The target is the gammaproteobacterial UPF0250 protein CMO99_01400: MKNSEEKKQLIEFPCDFSIKVIGKDCPDFLNSVSEIMRSHSQVYSEKNVKKNKSKKGNYISITCDVYVTSQNELDKIYIDLSKNKNILFVL

The starting binder is a 121-residue nanobody: EVQLVESGGGLVQPGGSLTLSCAASGSITIFNEMAWYRQAPGKKRELVAGINKRGSAIYMDSVKGRFTISRDNAKNSVYLQMNSLRAEDTAVYYCTATHIGYGSPGHHYYWGQGTLVTVSS

Co-folded model of the target and the binder:
């Protein structure tokens, strides 16, 4: 019996997709997210920024809406977000 | 094939401690993120704590200060030290791990089968 399951998203392209990122509530994090998302998406909107404050750590989550036409395009966004030192978690 | 194997769950009294362990087998890849989620009866699954491959951790507010997540990249393992346990911590705890582009396109994530933690008098 397997103790784990791989879960793979089945996505029909093109589509609008939401990526949640978490980092410290600071300009470096916010600017990093904005720069990455603008380089990949013409529809990125700062109006979708949602502050979810941690009382002990001052973390914030941002939901990034993107329009993507392929799995390769979506993967590139995840890779860029995951490489950035100011982005702690990509969901 | 990647398998996540959790251990360390059990019955504990309020105020007690448990250490959950999760080891990944079948992979030589260091995962991007490893995390613990939990699901209590009648509730949605929720992120408890996560840790990236650089060692930076995040916690849900209700566990911060009581729980500590850590990882050992050489063993592809993640741990959750749970102190000062409360009845509301009762749940099935799931280990998760993620990577991007390993062996096939996409954002891949793996889930263990879960380990039950019961906090009861």
């Amino acid at each position: 019996m397997k103790n784990s399951e791989e879960k793979k998203q089945l996505i029909e392209f093109p589509c609008d997709f939401s990526i949640k990122v978490i980092g410290k509530d600071c300009p470096d994090f916010l600017n990093s997210v904005s720069e990455i998302m603008r380089s990949h998406s013409q529809v990125y909107s700062e109006k979708n920024v949602k502050k979810n404050k941690s009382k002990k750590g001052n973390y914030i989550s941002i939901t990034c809406d993107v329009y993507v036409t392929s799995q390769n395009e979506l993967d590139k966004i995840y890779i860029d977000l995951s490489k950035n030192k100011n982005i702690l978690f990509v969901l | 094939e990647v398998q996540l194997v959790e251990s360390g769950g059990g019955l504990v009294q309020p105020g007690g401690s448990l250490t959950l362990s999760c080891a990944a087998s079948g992979s030589i890849t260091i995962f991007n993120e490893m995390a613990w989620y939990r699901q209590a009866p009648g509730k949605k699954r929720e992120l408890v704590a996560g840790i990236n491959k650089r060692g930076s951790a995040i916690y849900m507010d209700s566990v911060k200060g009581r729980f500590t997540i850590s990882r050992d990249n050489a063993k592809n393992s993640v741990y959750l030290q749970m102190n000062s346990l409360r009845a509301e911590d009762t749940a099935v705890y799931y280990c998760t791990a993620t990577h991007i582009g390993y062996g096939s396109p996409g954002h891949h994530y793996y889930w263990g089968q879960g380990t039950l933690v019961t906090v009861s008098s």

The site combines a helical stretch of the target, including D75, Y78, I79 and S82, with the strand running from L88 to L91. The loop between them, I22, the loop around Y59 and the charged N-terminal tail complete it. It offers a mixture of hydrophobic side chains and polar groups, and the starting nanobody cannot be placed on it with confidence.

All structures and binding changes here are computed, with nothing measured in the lab. Numbering is sequential along each chain, without an antibody scheme. Each mutant is made from, and compared with, the best design so far, which I call the parent.

The prediction for I100V is impaired binding to the target. The mutation removes one methyl group from a CDR3 side chain, but neither version has a reliable pose, so there are no contacts to explain the loss. The starting design remains the parent.

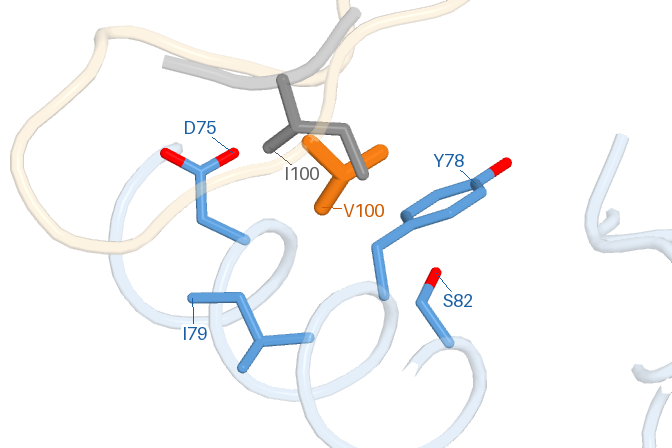
I100V beside target D75, Y78, I79 and S82, with the old side chain in gray, the new one in orange and target residues in blue. Dashes in these pictures mark polar contacts in a single prediction; the discussion ignores those that don't recur across predictions.

H107R gives a better predicted binder. The nanobody now takes up a defined pose, in which this CDR3 arginine lies against target Y78 and L91 and hydrogen-bonds to the backbone of V90. Arginine is longer and more flexible than histidine, which plausibly lets it reach both helix and strand. This mutant becomes the parent.

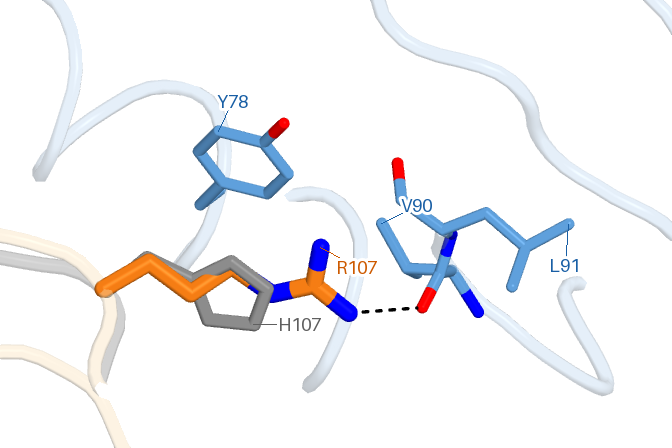
H107R with target Y78, V90 and L91.

Per the model, I58Q probably lowers affinity a great deal. In the parent, I58 of CDR2 sits against target I22, Y59, L88 and F89; with glutamine, the pose becomes uncertain. A polar amide is presumably a poor partner for such a hydrophobic patch, and the isoleucine stays.

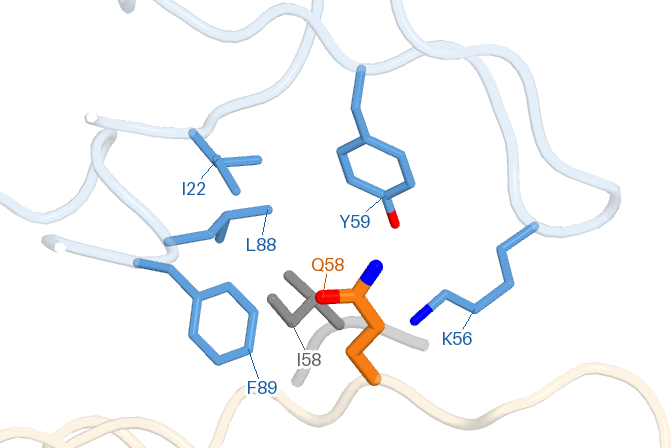
I58Q with target I22, K56, Y59, L88 and F89.

The I100T mutant shows a large loss in computed affinity. The parent's I100 rests on the target helix at D75, Y78 and I79, whereas the mutant has no dependable placement. Threonine keeps the beta branch but is smaller and more polar. Taken with the valine result, this suggests that the helix needs the full nonpolar bulk of isoleucine.

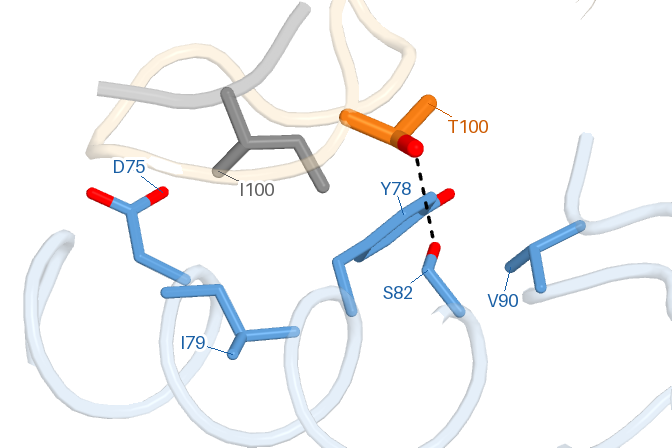
I100T with target D75, Y78, I79, S82 and V90.

Relative to the parent, R54Q with Y110D is predicted to strongly disfavor complex formation. R54 in CDR2 hydrogen-bonds to the backbone of target S82, K83 and N84, at the end of the helix, while Y110 in CDR3 leans on target S4. The double mutant cannot be positioned reliably. Arginine suits the free carbonyls typical of a helix end, but either mutation could be responsible, and neither is kept.

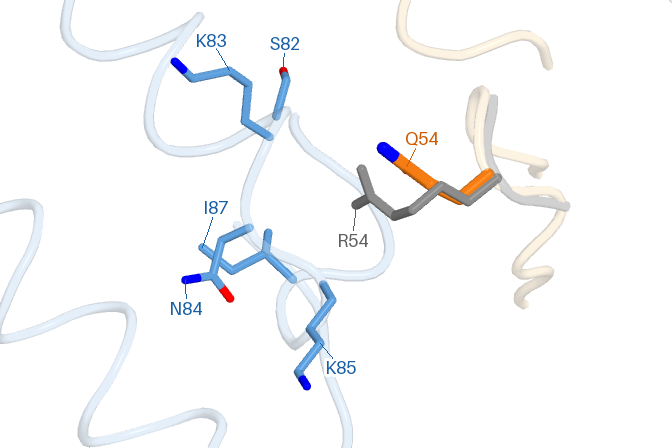
R54Q laid onto the parent's pose, with target S82, K83, N84, K85 and I87.

For I58V, the model returns severely impaired binding. Isoleucine's contacts with target I22, Y59, L88 and F89 give way to an unresolved pose. Valine is still hydrophobic and beta-branched, so I infer that those properties are not enough and that the extra carbon is needed to span the patch.

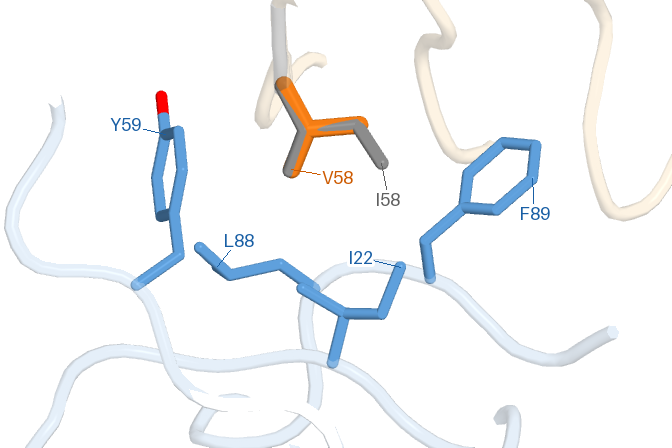
I58V overlaid on the parent's pose, with target I22, Y59, L88 and F89.

R107Q makes a much worse binder in the prediction. The arginine touches target Y78 and L91 and bonds to the V90 backbone, and with glutamine the complex is again ill-defined, as it is with histidine. Glutamine can donate hydrogen bonds too, so what is missing may be arginine's reach, its charge or its broad, flat end group.

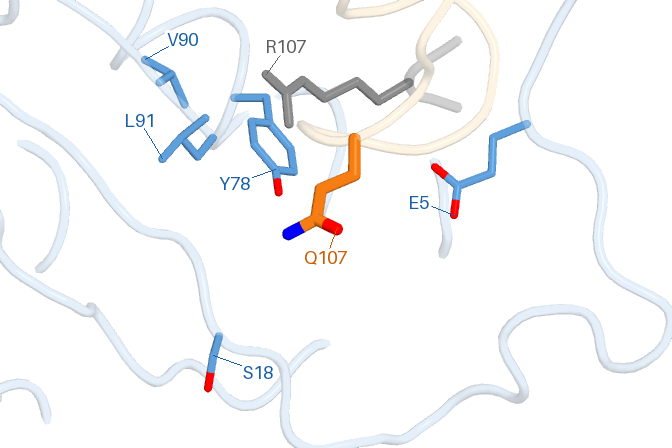
R107Q set on the parent's pose, with target E5, S18, Y78, V90 and L91.

According to the model, R54E with Y109Q probably cuts affinity sharply. No trustworthy pose remains. Glutamate cannot donate the hydrogen bonds that R54 makes to the backbone of target S82 through N84, while the binder's Y109 only grazes target N3, S4 and E5. That makes position 54 the likelier culprit, although the pair does not separate the two effects.

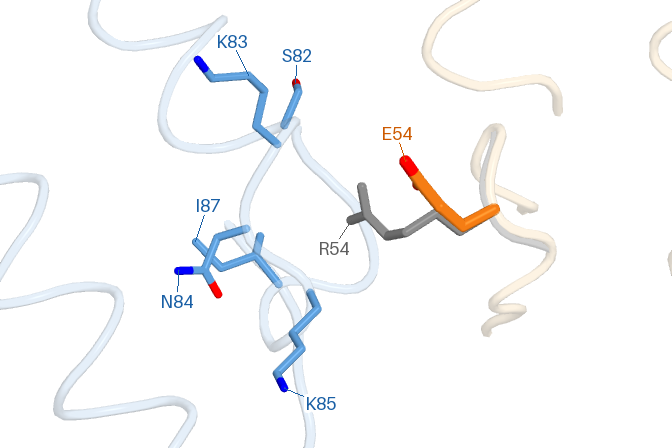
R54E placed on the parent's pose, with target S82, K83, N84, K85 and I87.

The mutant carrying I100H and Y109Q shows a large predicted loss in affinity. The parent's I100 contacts with target D75, Y78 and I79, and Y109's light touch on the target's tail, are replaced by no convincing arrangement. A polar ring suiting the helix poorly would agree with the other results at position 100, but Y109Q may contribute.

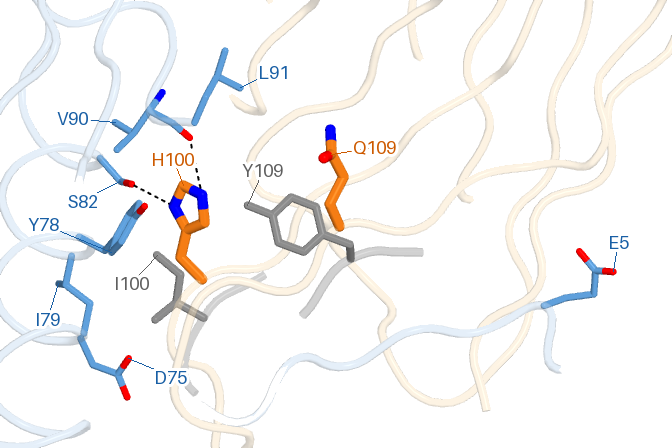
I100H and Y109Q with target residues including E5, D75, Y78 and I79.

Compared with the parent, N52Y with Y110W seems to weigh heavily against complex formation in the model. N52 in CDR2 makes a hydrogen bond to the backbone of target L88, and the binder's Y110 contacts target S4. Both side chains grow larger and the pose loses definition, so this mutant alone cannot apportion the blame.

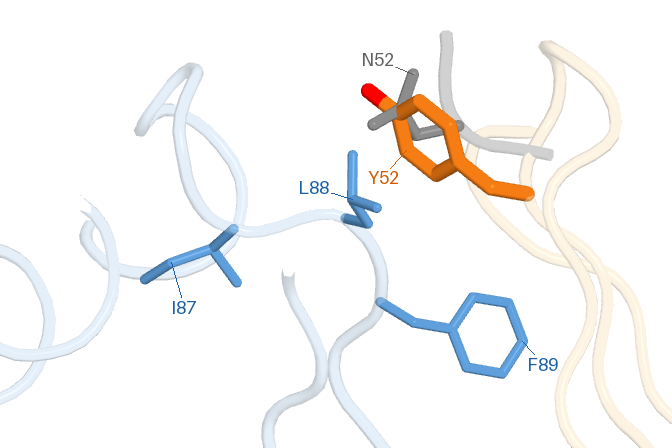
N52Y with target I87, L88 and F89.

The computed result for N52Y alone is greatly impaired binding. This mutation is therefore enough to unsettle the complex, and the effect of Y110W remains unknown. Asparagine bonds to the target's L88 backbone at short range, and a tyrosine probably cannot fit so close to the strand while keeping that bond.

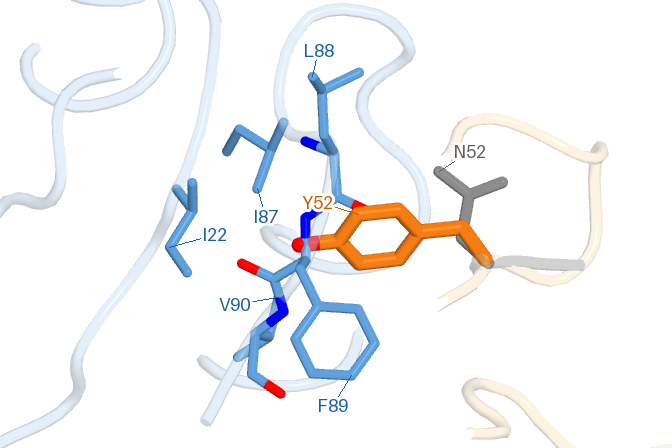
N52Y superimposed on the parent's pose, with target I22, I87, L88, F89 and V90.

I58L is expected to be a far worse binder. Leucine has the same volume as isoleucine, yet the fit against target I22, Y59, L88 and F89 is not recovered in any reliable pose. Only the branch point moves, which suggests that this patch is sensitive to shape as well as size.

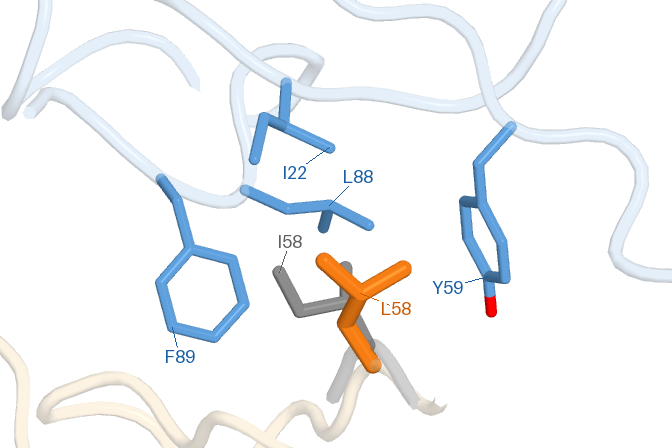
I58L with target I22, Y59, L88 and F89.

By the model's account, I58M probably reduces affinity steeply. Methionine is nonpolar and flexible, but it too leaves the binder without a clear position, where isoleucine nestles against target I22, Y59, L88 and F89. All four replacements point to a preference for isoleucine's particular shape. The parent still carries only H107R.

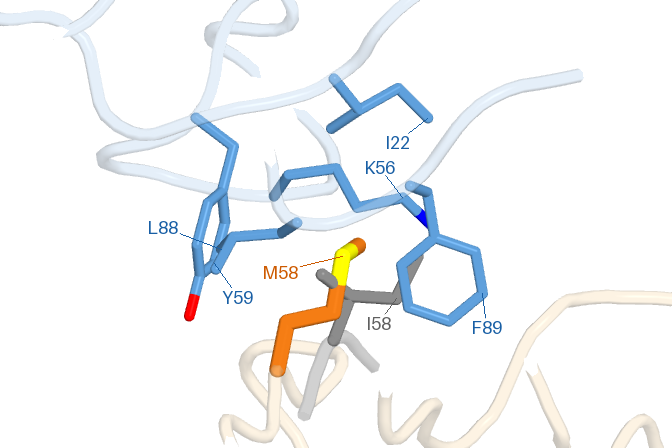
I58M with target I22, K56, Y59, L88 and F89.

The E33Q mutant shows a gain in predicted affinity. E33 in CDR1 contacts only target F89; glutamine keeps that contact, adds V90 and hydrogen-bonds to the V90 backbone. The likely reason is that an amide can donate to a backbone carbonyl, as a carboxylate cannot, and is easier to bury beside hydrophobic residues.

CDR3 adjusts as well. R107 gives up its own bond to target V90 and its contact with L91, I100 trades target D75 for S82, and Y102 picks up target I79. E33Q joins H107R in the parent.

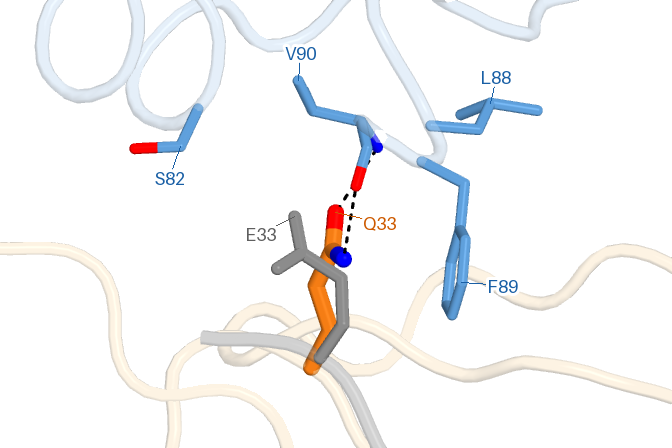
E33Q with target S82, L88, F89 and V90.

Against this new parent, Y110R is predicted to disfavor complex formation. The tyrosine now lies on target E6, and although arginine might seem a natural partner for a glutamate, it finds no stable contact. The binder's R54 also loses its bonds to the backbone of target N84 and I87. The ring's packing may be worth more here than a complementary charge, and Y110 stays.

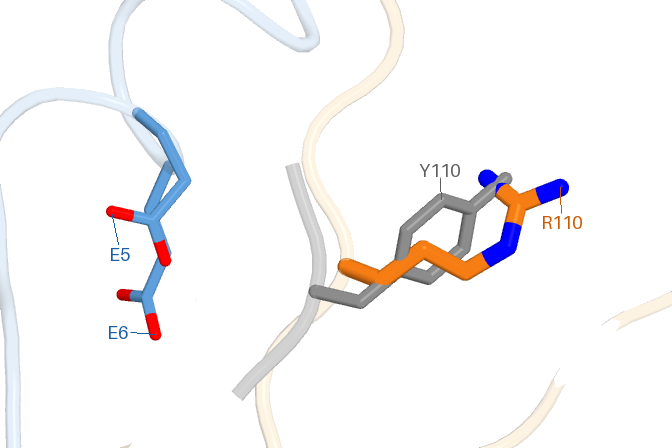
Y110R with target E5 and E6.

Modelling I100S gives badly impaired binding. Isoleucine covers target Y78, I79 and S82, while serine holds on to nothing consistently, and the pose shifts. The binder's N52 gains a contact with target F89, and its S104 bonds to target Q71 and touches L74. In exchange, Q33 stops packing against target V90, I58 leaves target L88, and R54 loses its bond to target N84. I read I100 as a hydrophobic anchor that helps keep the other loops in register.

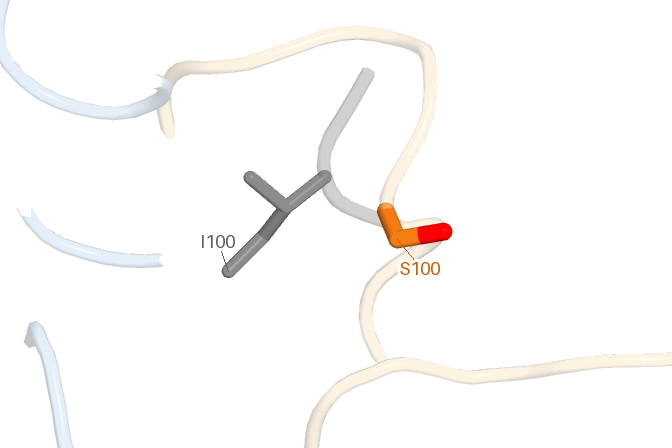
I100S with the parent laid onto the mutant's pose, where no target residue is near enough to draw.

G101R with R107V yields a worse predicted binder. G101 in CDR3 only brushes target D75 and I79, and arginine there finds no lasting partner. V107 contacts target D75, Y78 and I79, where R107 touches just Y78, but the binder shifts. Q33 no longer packs against target V90, and R54 loses its bonds to target N84 and I87. The extra helix contact apparently fails to repay those losses, though I cannot assign them to either mutation. Neither is carried forward.

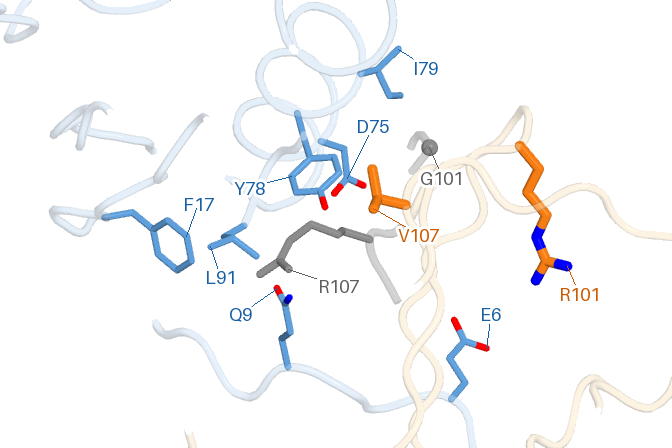
G101R and R107V with target residues including D75, Y78, I79 and L91.

Per the model, N32D with Y109T probably boosts affinity. Position 32 in CDR1 just skims target S82, both before and after. The binder's Y109 has a main-chain hydrogen bond to the backbone of target K7, whereas T109 makes only a glancing contact with target E6. These contacts do not explain the gain, and neither mutation can be credited alone. Both are kept.

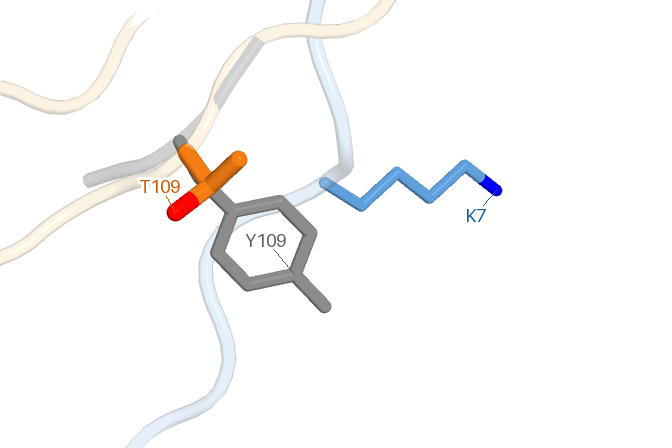
Y109T with target K7.

The best design of the series thus carries N32D, E33Q, H107R and Y109T. It is predicted to bind far better than the start, with moderate confidence in the modelled interface.

Its sequence is: EVQLVESGGGLVQPGGSLTLSCAASGSITIFDQMAWYRQAPGKKRELVAGINKRGSAIYMDSVKGRFTISRDNAKNSVYLQMNSLRAEDTAVYYCTATHIGYGSPGRHTYWGQGTLVTVSS

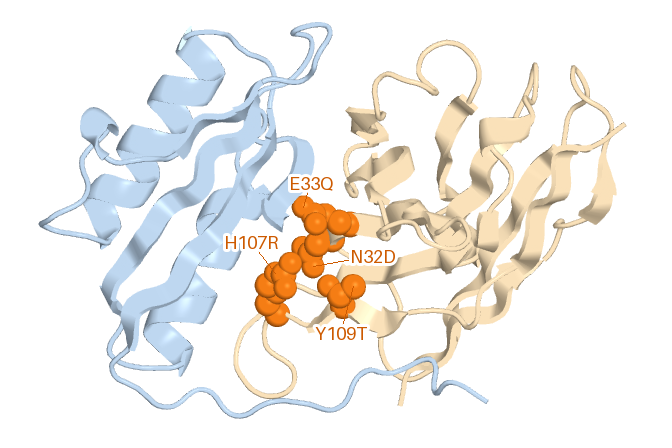
The whole final complex, with the target in pale blue, the binder in pale orange and the side chains changed by N32D, E33Q, H107R and Y109T as orange spheres.

What the predictions favor against this target is a pair of closely fitted hydrophobic anchors, supported by hydrogen bonds to the target's backbone. The anchors are the binder's I58, on target I22, Y59, L88 and F89, and its I100, on target Y78, I79 and S82. Isoleucine is preferred over everything tried at both. For the backbone bonds, the favored binder residues are a neutral amide at 33 facing target V90, a compact asparagine at 52 facing target L88, and probably arginine at 54 for the helix end, though that position is only ever changed alongside another.

In CDR3, the predictions prefer arginine at 107 against target Y78 and tyrosine at 110 against the target's tail. The binder's D32 and T109 are favored as a pair, for no evident structural reason. Its Y102 on the helix and D61 on the target loop around K56 also form part of the final interface, but are untested. The things to avoid are shrinking or reshaping either anchor, making one polar, putting a bulky ring at 52 or a negative charge at 33, and assuming that a positive side chain will engage the tail's glutamates simply because they are near.